The starting design is an antibody Fv set against large ribosomal subunit protein uL23 from Planctomycetota.

Target: MDDYNIIIRPLITEQGMHFANVKGAYSFEVNKRANKTQIKNAVERIYNVKVQKVRTANRKGKYRRKGRNYGMTPSWKKAVVVLDPDFHIDLF

Starting design: VH: EVQLVESGGGLVQPGGSLRLSCAASGFTFDDSGMDWVRQAPGKGLEWVADVNLYSGKIIYNQRFKGRFTLSVDRSKNTLYLQMNSLRAEDTAVYYCARGSLLIRARDYWGQGTLVTVSS VL: DIQMTQSPSSLSASVGDRVTITCKASQDVHYFLAWYQQKPGKAPKLLIYSIDSLQTGVPSRFSGSGSGTDFTLTISSLQPEDFATYYCQQGLKTPYTFGQGTKVEIK

The predicted pose of the binder on its target:
Amino acid sequence: MDDYNIIIRPLITEQGMHFANVKGAYSFEVNKRANKTQIKNAVERIYNVKVQKVRTANRKGKYRRKGRNYGMTPSWKKAVVVLDPDFHIDLF
Amino acid sequence: EVQLVESGGGLVQPGGSLRLSCAASGFTFDDSGMDWVRQAPGKGLEWVADVNLYSGKIIYNQRFKGRFTLSVDRSKNTLYLQMNSLRAEDTAVYYCARGSLLIRARDYWGQGTLVTVSS
Amino acid sequence: DIQMTQSPSSLSASVGDRVTITCKASQDVHYFLAWYQQKPGKAPKLLIYSIDSLQTGVPSRFSGSGSGTDFTLTISSLQPEDFATYYCQQGLKTPYTFGQGTKVEIK
């Protein structure tokens, strides 16, 4: 599975950016079929870092009203990736 | 509130030198990436250099061939760009910007400071 | 270096129009693709990062799409304040590079 099929997008808020820089913990949306080892290796290759641990959680879709129609957004997988303390995600 | 304030621009003769400053506030300086980006009059944007403030690593656009030096004063939350051997083509507005380390985009920009290199 | 090529270089549009700007990268840039708006005499403003994520405070009429090498910025209903120059930018490899810009003008 290609790294960019594993790591779909970073999940970013201003508070999350601060936590990433202070605690070395970064959040991503990941492929629902990806395991922790695949996520670890993908982040290490994409960002040239060492990953200390990965935590995952399956997140349920949200109920949304769209005019007169109602539906559930798809479920998705969140990963929190903790870097080795000697590493930080660089600009390059 | 994030603020970036550039200063130090002005008129300089070819071959001259100039030091630009960027004073930063409103965020944790040491956790950020910071950039210099320039824009010649009527032209597009050109990336000059960045620094990862966590690691201290600096990367330059090679097209400036060592004429420009980025430095940091962490006690003042200030980024500098030393520009030497200036040429007419270095005439531009110089922006400092905060780069998100994760997305590699510039989410806050200063107002810019104009550098004019002319006889 | 990764070249970023925008189309069109300029366009004229009326308030309320749907506007589409494209950006083509010389190689796959993955999710490291951003869009900026710049008004005359002002600094660029980040609109969209990671292809399709809307920056805080940016109106929902702006959207991004694409993958690999081909990317699109869409303004669903053009407003008077949207007349500006738009730039795409890649963040995969240094030197980071911008498209040449697309000027959106009032018709």
């Amino acid at each position: 599975m290609d790294d960019y099929n594993i790591i779909i997008r970073p999940l970013i808020t201003e508070q999350g950016m601060h936590f990433a820089n202070v605690k070395g913990a970064y959040s991503f949306e990941v492929n629902k079929r990806a395991n922790k080892t695949q996520i670890k290796n993908a982040v290490e290759r994409i960002y040239n870092v060492k990953v200390q641990k990965v935590r995952t959680a399956n997140r349920k879709g949200k109920y949304r009203r769209k005019g007169r129609n109602y539906g559930m957004t798809p479920s998705w997988k969140k990963a929190v990736v903790v870097l080795d303390p000697d590493f930080h995600i660089d600009l390059f | 509130e994030v603020q970036l304030v550039e200063s130090g621009g002005g008129l300089v003769q070819p071959g001259g030198s100039l030091r630009l400053s960027c004073a930063a506030s409103g965020f944790t300086f040491d956790d950020s990436g910071m950039d210099w980006v320039r824009q010649a009059p009527g032209k597009g944007l050109e990336w000059v250099a960045d620094v990862n403030l966590y690691s201290g690593k600096i990367i330059y656009n090679q097209r400036f061939k060592g004429r420009f030096t980025l430095s940091v004063d962490r006690s003042k939350n200030t980024l500098y760009l030393q520009m030497n051997s200036l040429r007419a083509e270095d005439t531009a507005v110089y922006y400092c910007a905060r780069g998100s380390l994760l997305i590699r985009a510039r989410d806050y920009w200063g107002q810019g400071t104009l550098v004019t290199v002319s006889s | 270096d990764i070249q970023m090529t925008q189309s069109p270089s300029s366009l004229s549009a009326s308030v309320g129009d749907r506007v589409t700007i494209t950006c083509k990268a010389s190689q796959d840039v993955h999710y490291f693709l951003a869009w900026y708006q710049q008004k005359p005499g002002k600094a660029p403003k980040l609109l969209i990062y990671s292809i399709d994520s809307l920056q805080t405070g940016v109106p929902s009429r702006f959207s991004g799409s694409g993958s690999g090498t081909d990317f699109t910025l869409t303004i669903s209903s053009l407003q008077p304040e949207d007349f500006a120059t738009y730039y795409c930018q890649q963040g995969l490899k240094t030197p980071y590079t911008f498209g040449q810009g697309t000027k959106v003008e009032i018709k």

Binder residues carry the prefix H: or L: for the heavy or light chain, target residues carry none, and numbering runs sequentially along each chain. H:L102, in CDR-H3, rests in a hydrophobic patch formed by P10, I12, F28, Y47 and I89, and its backbone hydrogen-bonds to Y47. In CDR-L1, L:H30 and L:F32 lie against Y4, while L:Y31 covers I7 and P10. Around the edges, L:Y49 meets I12, L:D52 forms a salt bridge with R9, and H:Y54 leans on H88.

All structures and binding outcomes here are computed, not measured. Each variant is compared with its parent, the best design up to that point.

## Variant 1: L:Y31F

Predicted binding strength for the L:Y31F variant is higher than for the parent. The tyrosine packs on I7 and P10 and hydrogen-bonds to Y47. Phenylalanine gives up that bond but extends its packing to Y4 and R9, suggesting that this site values a snug nonpolar ring above a hydroxyl. The mutation is carried forward.

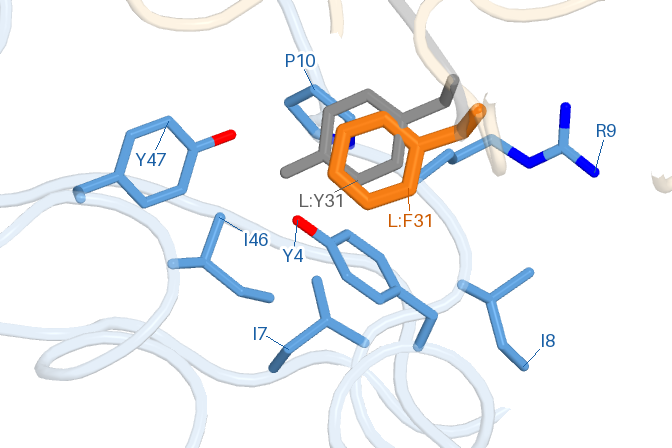
L:Y31F beside Y4, I7, R9, P10 and Y47, with the old side chain gray, the new one orange and target residues blue. Only one of the repeated predictions is pictured each time, with dashes for its possible hydrogen bonds; some don't hold up in repeat predictions, and the text doesn't count them.

## Variant 2: H:G99Y, H:S100K, L:F32S

In silico, the affinity of this variant declines sharply, and no reliable binding mode emerges. In the parent, H:G99 grazes L91, H:S100 hydrogen-bonds to the D90 backbone and packs on L91 and F92, and L:F32 contacts Y4, I46 and Y47. Crowding in CDR-H3 and loss of the light-chain ring are both plausible causes.

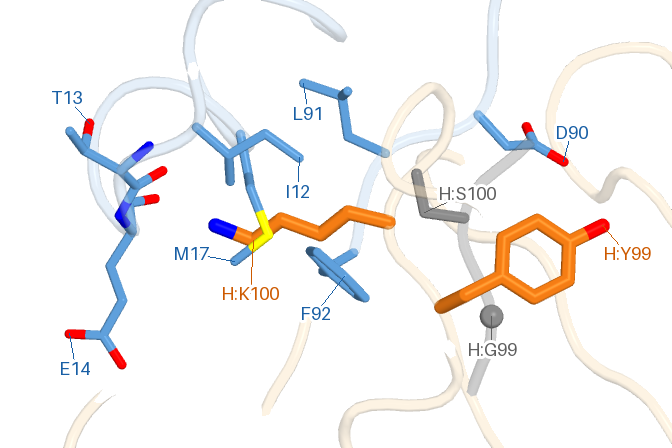
H:S100K and H:G99Y laid onto the parent's pose, near I12, D90, L91 and F92.

## Variant 3: L:F31D

The L:F31D variant is predicted to bind far worse than the parent, and the model cannot place it with confidence. Aspartate puts a small, charged group where a ring covered Y4, I7, R9 and P10. Although R9 could offer a countercharge, the site appears to need nonpolar surface much more.

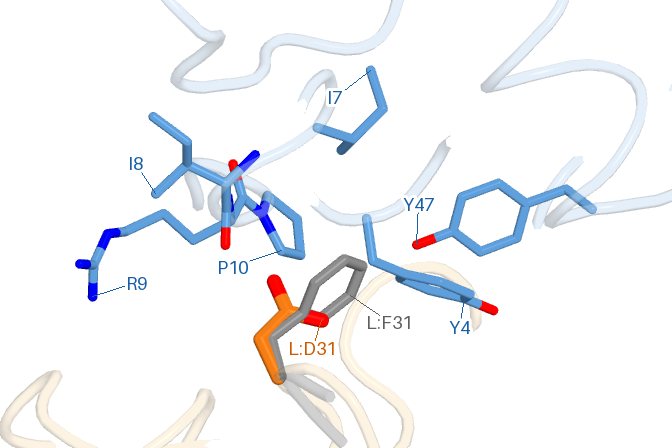
L:F31D laid onto the parent's pose, among Y4, I7, R9 and P10.

## Variant 4: H:D31K, H:S32A, H:L101T

Binding for this variant is predicted to be stronger than for the parent. In CDR-H1, H:D31 only brushes the target, whereas H:K31 packs on H88 and hydrogen-bonds to the N21 backbone. H:A32, like the serine, scarcely reaches D90. H:T101 keeps the leucine's backbone pairing with D90, adds hydrogen bonds to that residue and packs on I89.

A hydroxyl beside D90 and one less acid nearby both make chemical sense, though their contributions cannot be separated. All three mutations pass into the new parent.

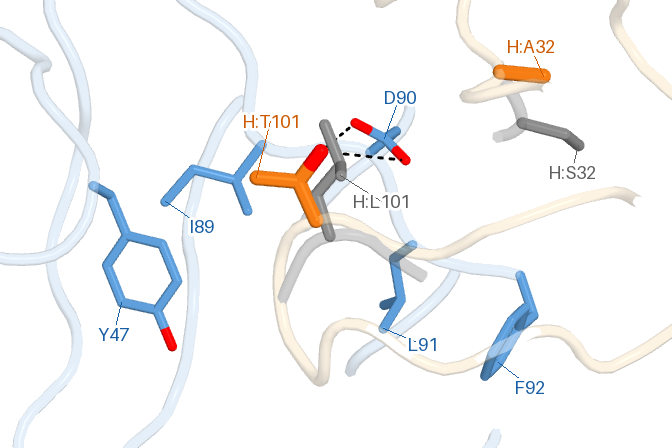
H:L101T and H:S32A near I89, D90 and L91.

## Variant 5: H:Y54R, H:S100D, H:D107E

The computed affinity of this variant declines relative to the parent. H:R54, in CDR-H2, gains a salt bridge with D90 but loses the tyrosine's packing on F87 and its bond to the P85 backbone. H:D100 drops the serine's bond to the D90 backbone, while H:E107 still packs on F92. The new ion pair apparently does not repay these losses.

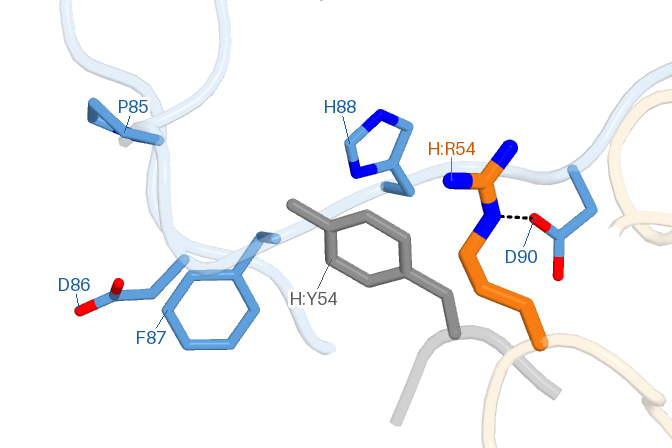
H:Y54R beside P85, F87, H88 and D90.

## Variant 6: H:I103L, L:F31D, L:Y49G

Compared with the parent, this variant is predicted to bind far worse, with no dependable pose. L:F31D is damaging enough alone to account for that. Little can therefore be learned about reshaping H:I103, which packs on F92, or removing the framework ring of L:Y49 from I12.

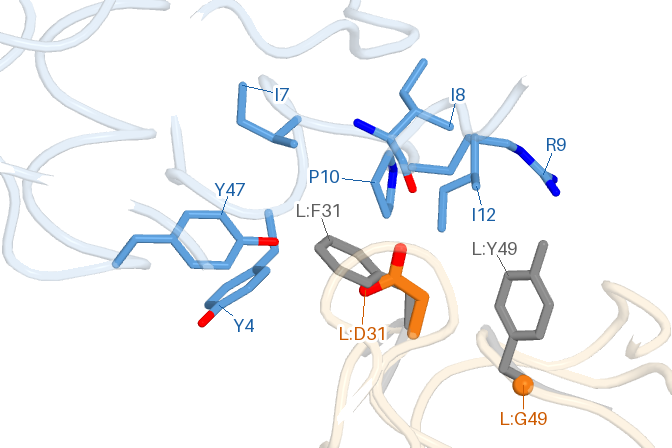
L:F31D and L:Y49G laid onto the parent's pose, near Y4, R9, P10 and I12.

## Variant 7: H:S100Y, L:H30L, L:F31W

Predicted binding strength for this variant is far lower than for the parent, and its placement is uncertain. The mutations replace a small hydrogen-bonding residue at D90, a histidine against Y4, and the phenylalanine spanning Y4 and I7 through P10. Tyrosine or tryptophan may be too bulky here, but neither is tested alone.

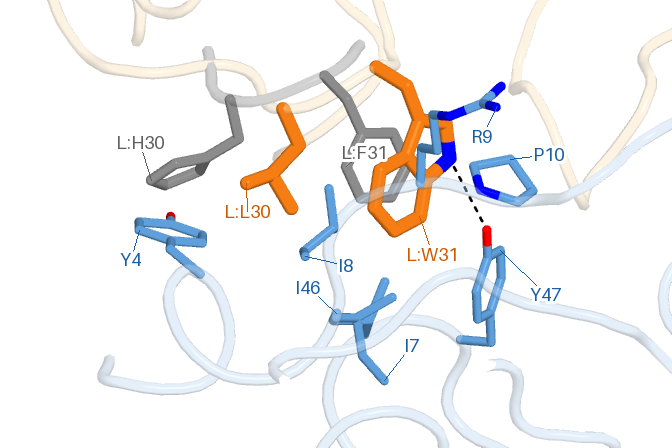
L:F31W and L:H30L near Y4, I7, R9 and P10.

## Variant 8: H:Y54R, H:D107S, L:F31V

In silico, this variant's affinity falls steeply. L:V31 retains only R9 from the ring's broad footprint, suggesting that hydrophobicity without reach is insufficient. H:R54 packs on and hydrogen-bonds to H88 but leaves P85 and F87, and H:S107 all but loses F92. A salt bridge appears between H:R98 and D90 without rescuing the variant.

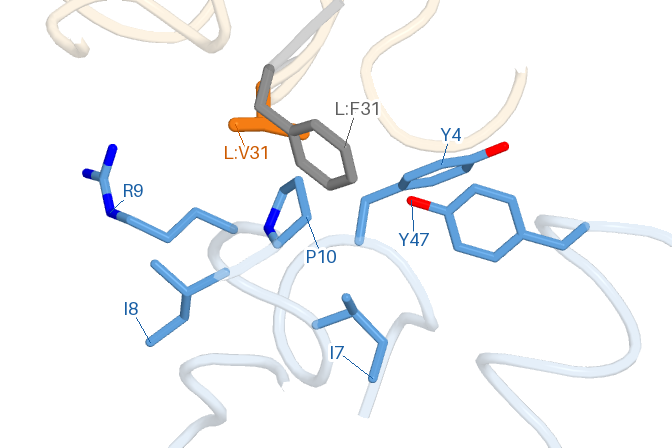
L:F31V facing Y4, I7, R9 and P10.

## Variant 9: H:R104H, H:A105Y, H:D107G

Set against the parent, this variant is predicted to bind much worse. H:R104 hydrogen-bonds to the I46 backbone, whereas the shorter histidine makes no lasting contact. H:Y105 packs on I12 and F92, well beyond the alanine's light touch, and H:G107 lets go of F92. H:R98 again pairs with D90. The lost arginine bond or strain from the added ring could outweigh these gains.

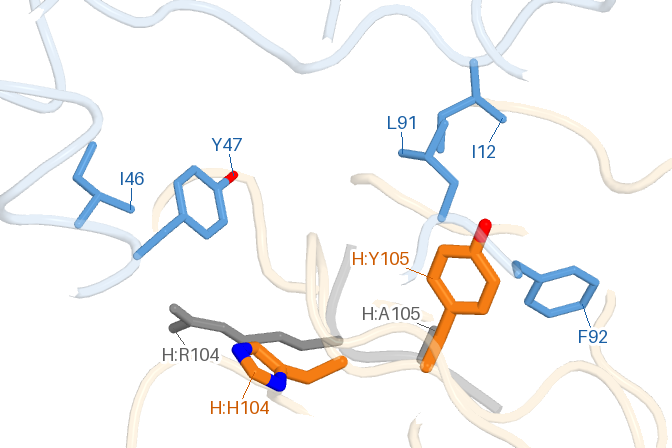
H:A105Y and H:R104H near I12, I46, Y47 and F92.

## Variant 10: H:A32H, H:G33Y, H:S100K

Modelled binding strength for this variant is far below the parent's. H:H32 gains hydrogen bonds to D90, but H:Y33 loses the glycine's backbone bond to it, and H:K100 trades the serine's bond and packing for glancing contacts. The backbone pairing of H:T101 with D90 also disappears. Larger side chains seem to pry apart this close polar network.

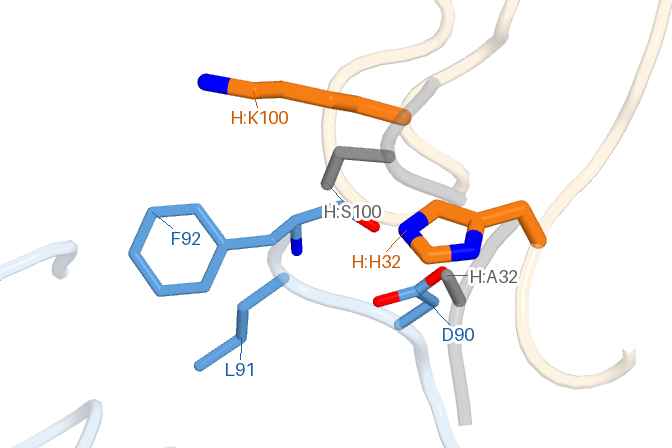
H:S100K and H:A32H beside D90, L91 and F92.

## Variant 11: H:G33D, H:L102F, H:R104L

The computed affinity of this variant drops far below the parent's. H:D33 brings a negative charge close to D90, where glycine offered a backbone hydrogen bond, and H:L104 cannot make the arginine's bond to I46. H:F102 keeps the leucine's contacts and adds Y26, so repulsion and the lost bonds are the likelier causes. H:Y54 also slips from P85 and F87.

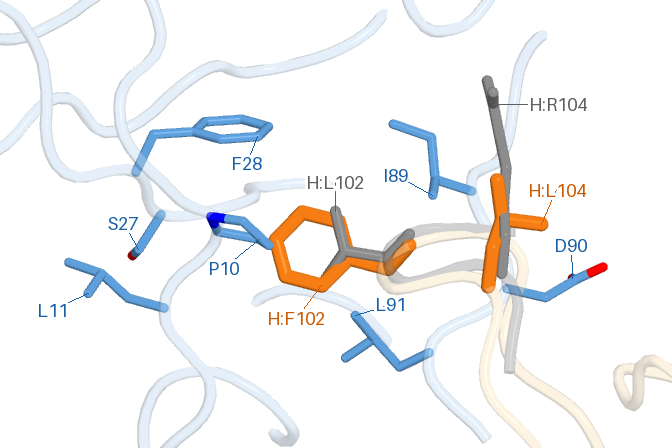
H:L102F and H:R104L with P10, F28, I89 and L91.

## Variant 12: H:N52Y, H:L102Y, L:L92F

This variant is predicted to bind far worse than the parent. H:Y102 reaches the backbones of L11 and S27 but loses the leucine's packing on Y47 and its backbone pairing with D90. H:Y52 engages H88 and D90, which the asparagine only skims, while H:Y54 loses P85 and F87. L:F92 packs on Y4 as the leucine did. The larger rings may win new bonds by displacing established ones.

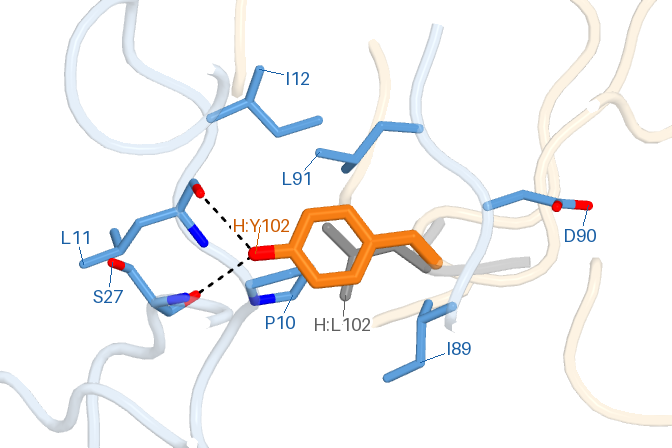
H:L102Y among P10, L11, I12, S27 and D90.

## Variant 13: H:D30N, H:G33S, H:Y54F

Predicted binding strength for this variant exceeds the parent's. H:S33 hydrogen-bonds to D90 through its side chain, where glycine used its backbone. H:F54 gives up the bond to P85 and packs along D86, F87 and H88, so that hydroxyl seems dispensable. H:D30N makes no steady contact before or after, though it removes an acid near an acidic loop. The three are carried forward and share the credit.

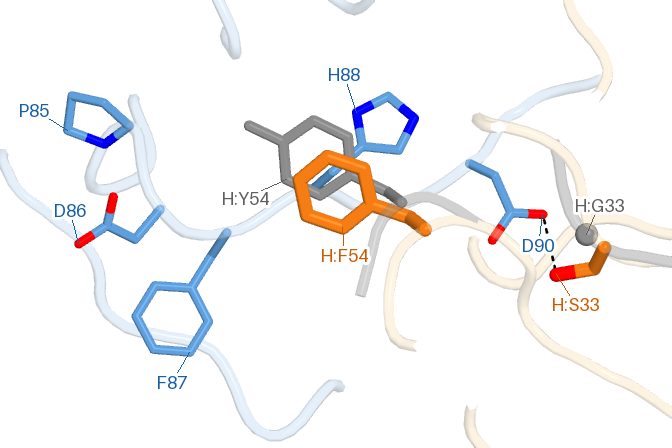
H:Y54F and H:G33S along D86, F87, H88 and D90.

## Variant 14: H:L102V, H:D107M, L:Y49F

In silico, this variant's affinity declines from the parent's. H:V102 keeps both backbone bonds but no longer reaches I12, and probably underfills the patch. H:M107 and L:F49 preserve packing on F92 and I12, respectively. H:R98 gains its bridge to D90, while H:S33 loses its bond there.

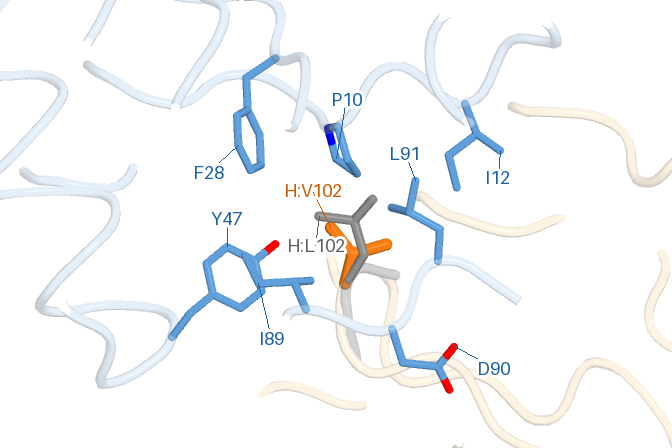
H:L102V amid P10, I12, F28, Y47 and I89.

## Variant 15: H:T28D, H:D107G, L:L92K

Against the parent, this variant is predicted to bind worse. H:T28D lies off the interface, and L:K92 still packs on Y4, though with a charged side chain replacing a nonpolar one. H:G107 leaves F92, and D90 gains H:R98 while losing bonds from H:S33 and H:T101. The contacts do not single out a cause.

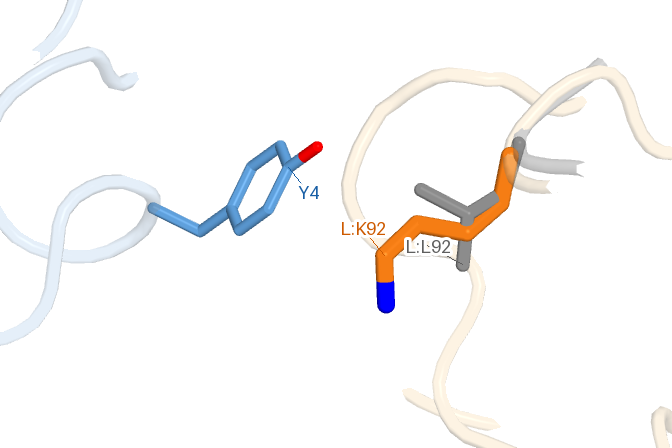
L:L92K beside Y4.

## Variant 16: H:I58K, H:R106F, H:D107G

Predicted binding strength for this variant is about level with the parent, which stays in place. Neither H:I58K nor H:R106F has steady target contact before or after. H:G107 again gives up F92 as H:R98 gains D90 and H:S33 releases it. Glycine thus appears tolerable here, which points toward the accompanying mutations in variants 9 and 15.

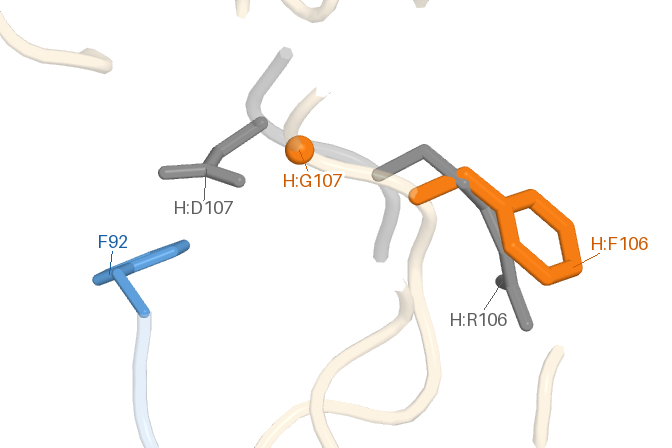
H:D107G and H:R106F near F92.

## Variant 17: H:R104L, H:D107N, L:F31S

The computed affinity of this variant falls sharply, and the model settles on no trustworthy complex. Serine removes the ring that spans Y4 through P10, leucine cannot supply the arginine's bond to I46, and asparagine neutralizes the residue against F92. Given the result for L:F31D alone, the missing ring is a strong suspect.

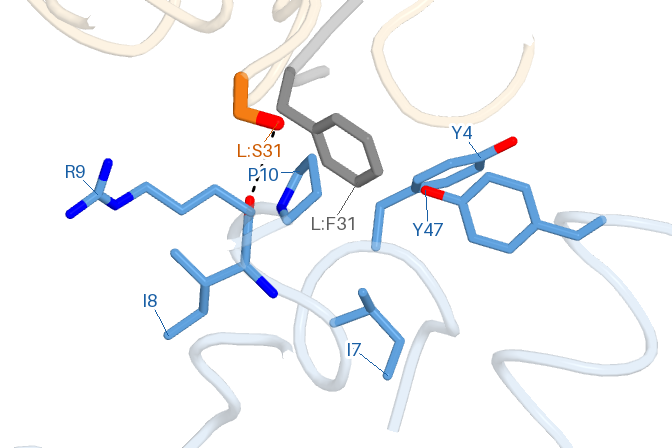
L:F31S near Y4, I7, R9 and P10.

## Variant 18: H:I103V, H:D107G, L:S53V

This variant is predicted to bind better than the parent, and its mutations are kept. H:V103 packs on both L91 and F92, where isoleucine meets only F92. H:G107 just grazes F92, and L:V53 loses the serine's faint contact with R9. D90 again exchanges H:S33 for H:R98.

That salt bridge appears in every confidently placed variant with an uncharged residue replacing H:D107, suggesting that the aspartate otherwise holds the arginine back. Since it also occurs in poorer variants, it cannot explain the gain alone. The valine's fit may contribute.

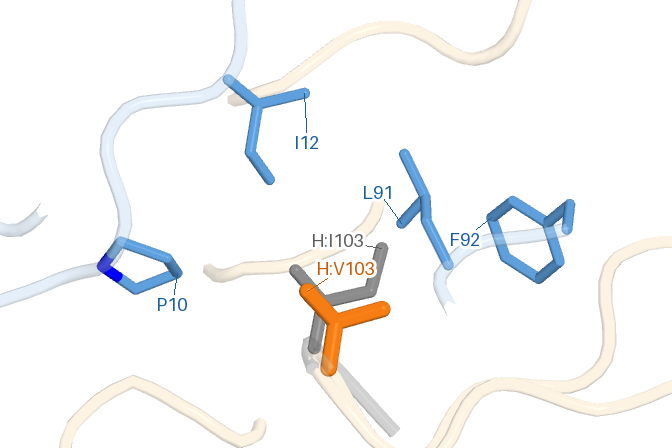
H:I103V near P10, I12, L91 and F92.

## What the target asks of a binder

Variant 18 is the best design overall, with a confidently modelled interface and predicted binding far better than at the start. It carries H:D30N, H:D31K, H:S32A, H:G33S, H:Y54F, H:L101T, H:I103V, H:D107G, L:Y31F and L:S53V.

Final design: VH: EVQLVESGGGLVQPGGSLRLSCAASGFTFNKASMDWVRQAPGKGLEWVADVNLFSGKIIYNQRFKGRFTLSVDRSKNTLYLQMNSLRAEDTAVYYCARGSTLVRARGYWGQGTLVTVSS VL: DIQMTQSPSSLSASVGDRVTITCKASQDVHFFLAWYQQKPGKAPKLLIYSIDVLQTGVPSRFSGSGSGTDFTLTISSLQPEDFATYYCQQGLKTPYTFGQGTKVEIK

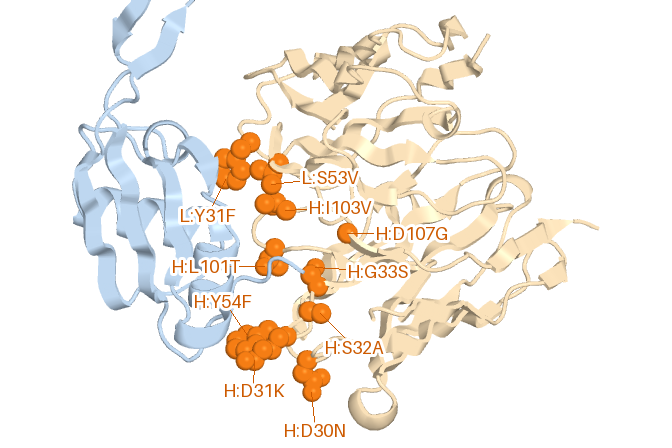
The final complex, with the target pale blue, the binder pale orange and side chains that differ from the start as orange spheres.

The predictions favor two nonpolar anchors. H:L102 fills the patch of P10, I12, F28, Y47, I89 and L91 while making backbone bonds to Y47 and D90. L:F31 covers Y4, I8, R9 and P10, supported at Y4 by L:H30, L:F32 and L:L92. The preference at L:F31 is the best established, because it alone rests on single mutations.

Around D90, the predictions favor compact polar residues such as H:S100 and H:T101, with H:R98 supplying a countercharge. H:F54 lays a ring along D86 to H88, H:V103 and L:Y49 cover L91 and F92, and H:R104 reaches the I46 backbone.

They disfavor charge or a small side chain in place of L:F31. More tentatively, they argue against resizing H:L102, replacing H:R104, and adding bulk or acid beside D90. Extra hydrogen bonds and salt bridges seem of little value when they come at the cost of established packing or backbone pairing.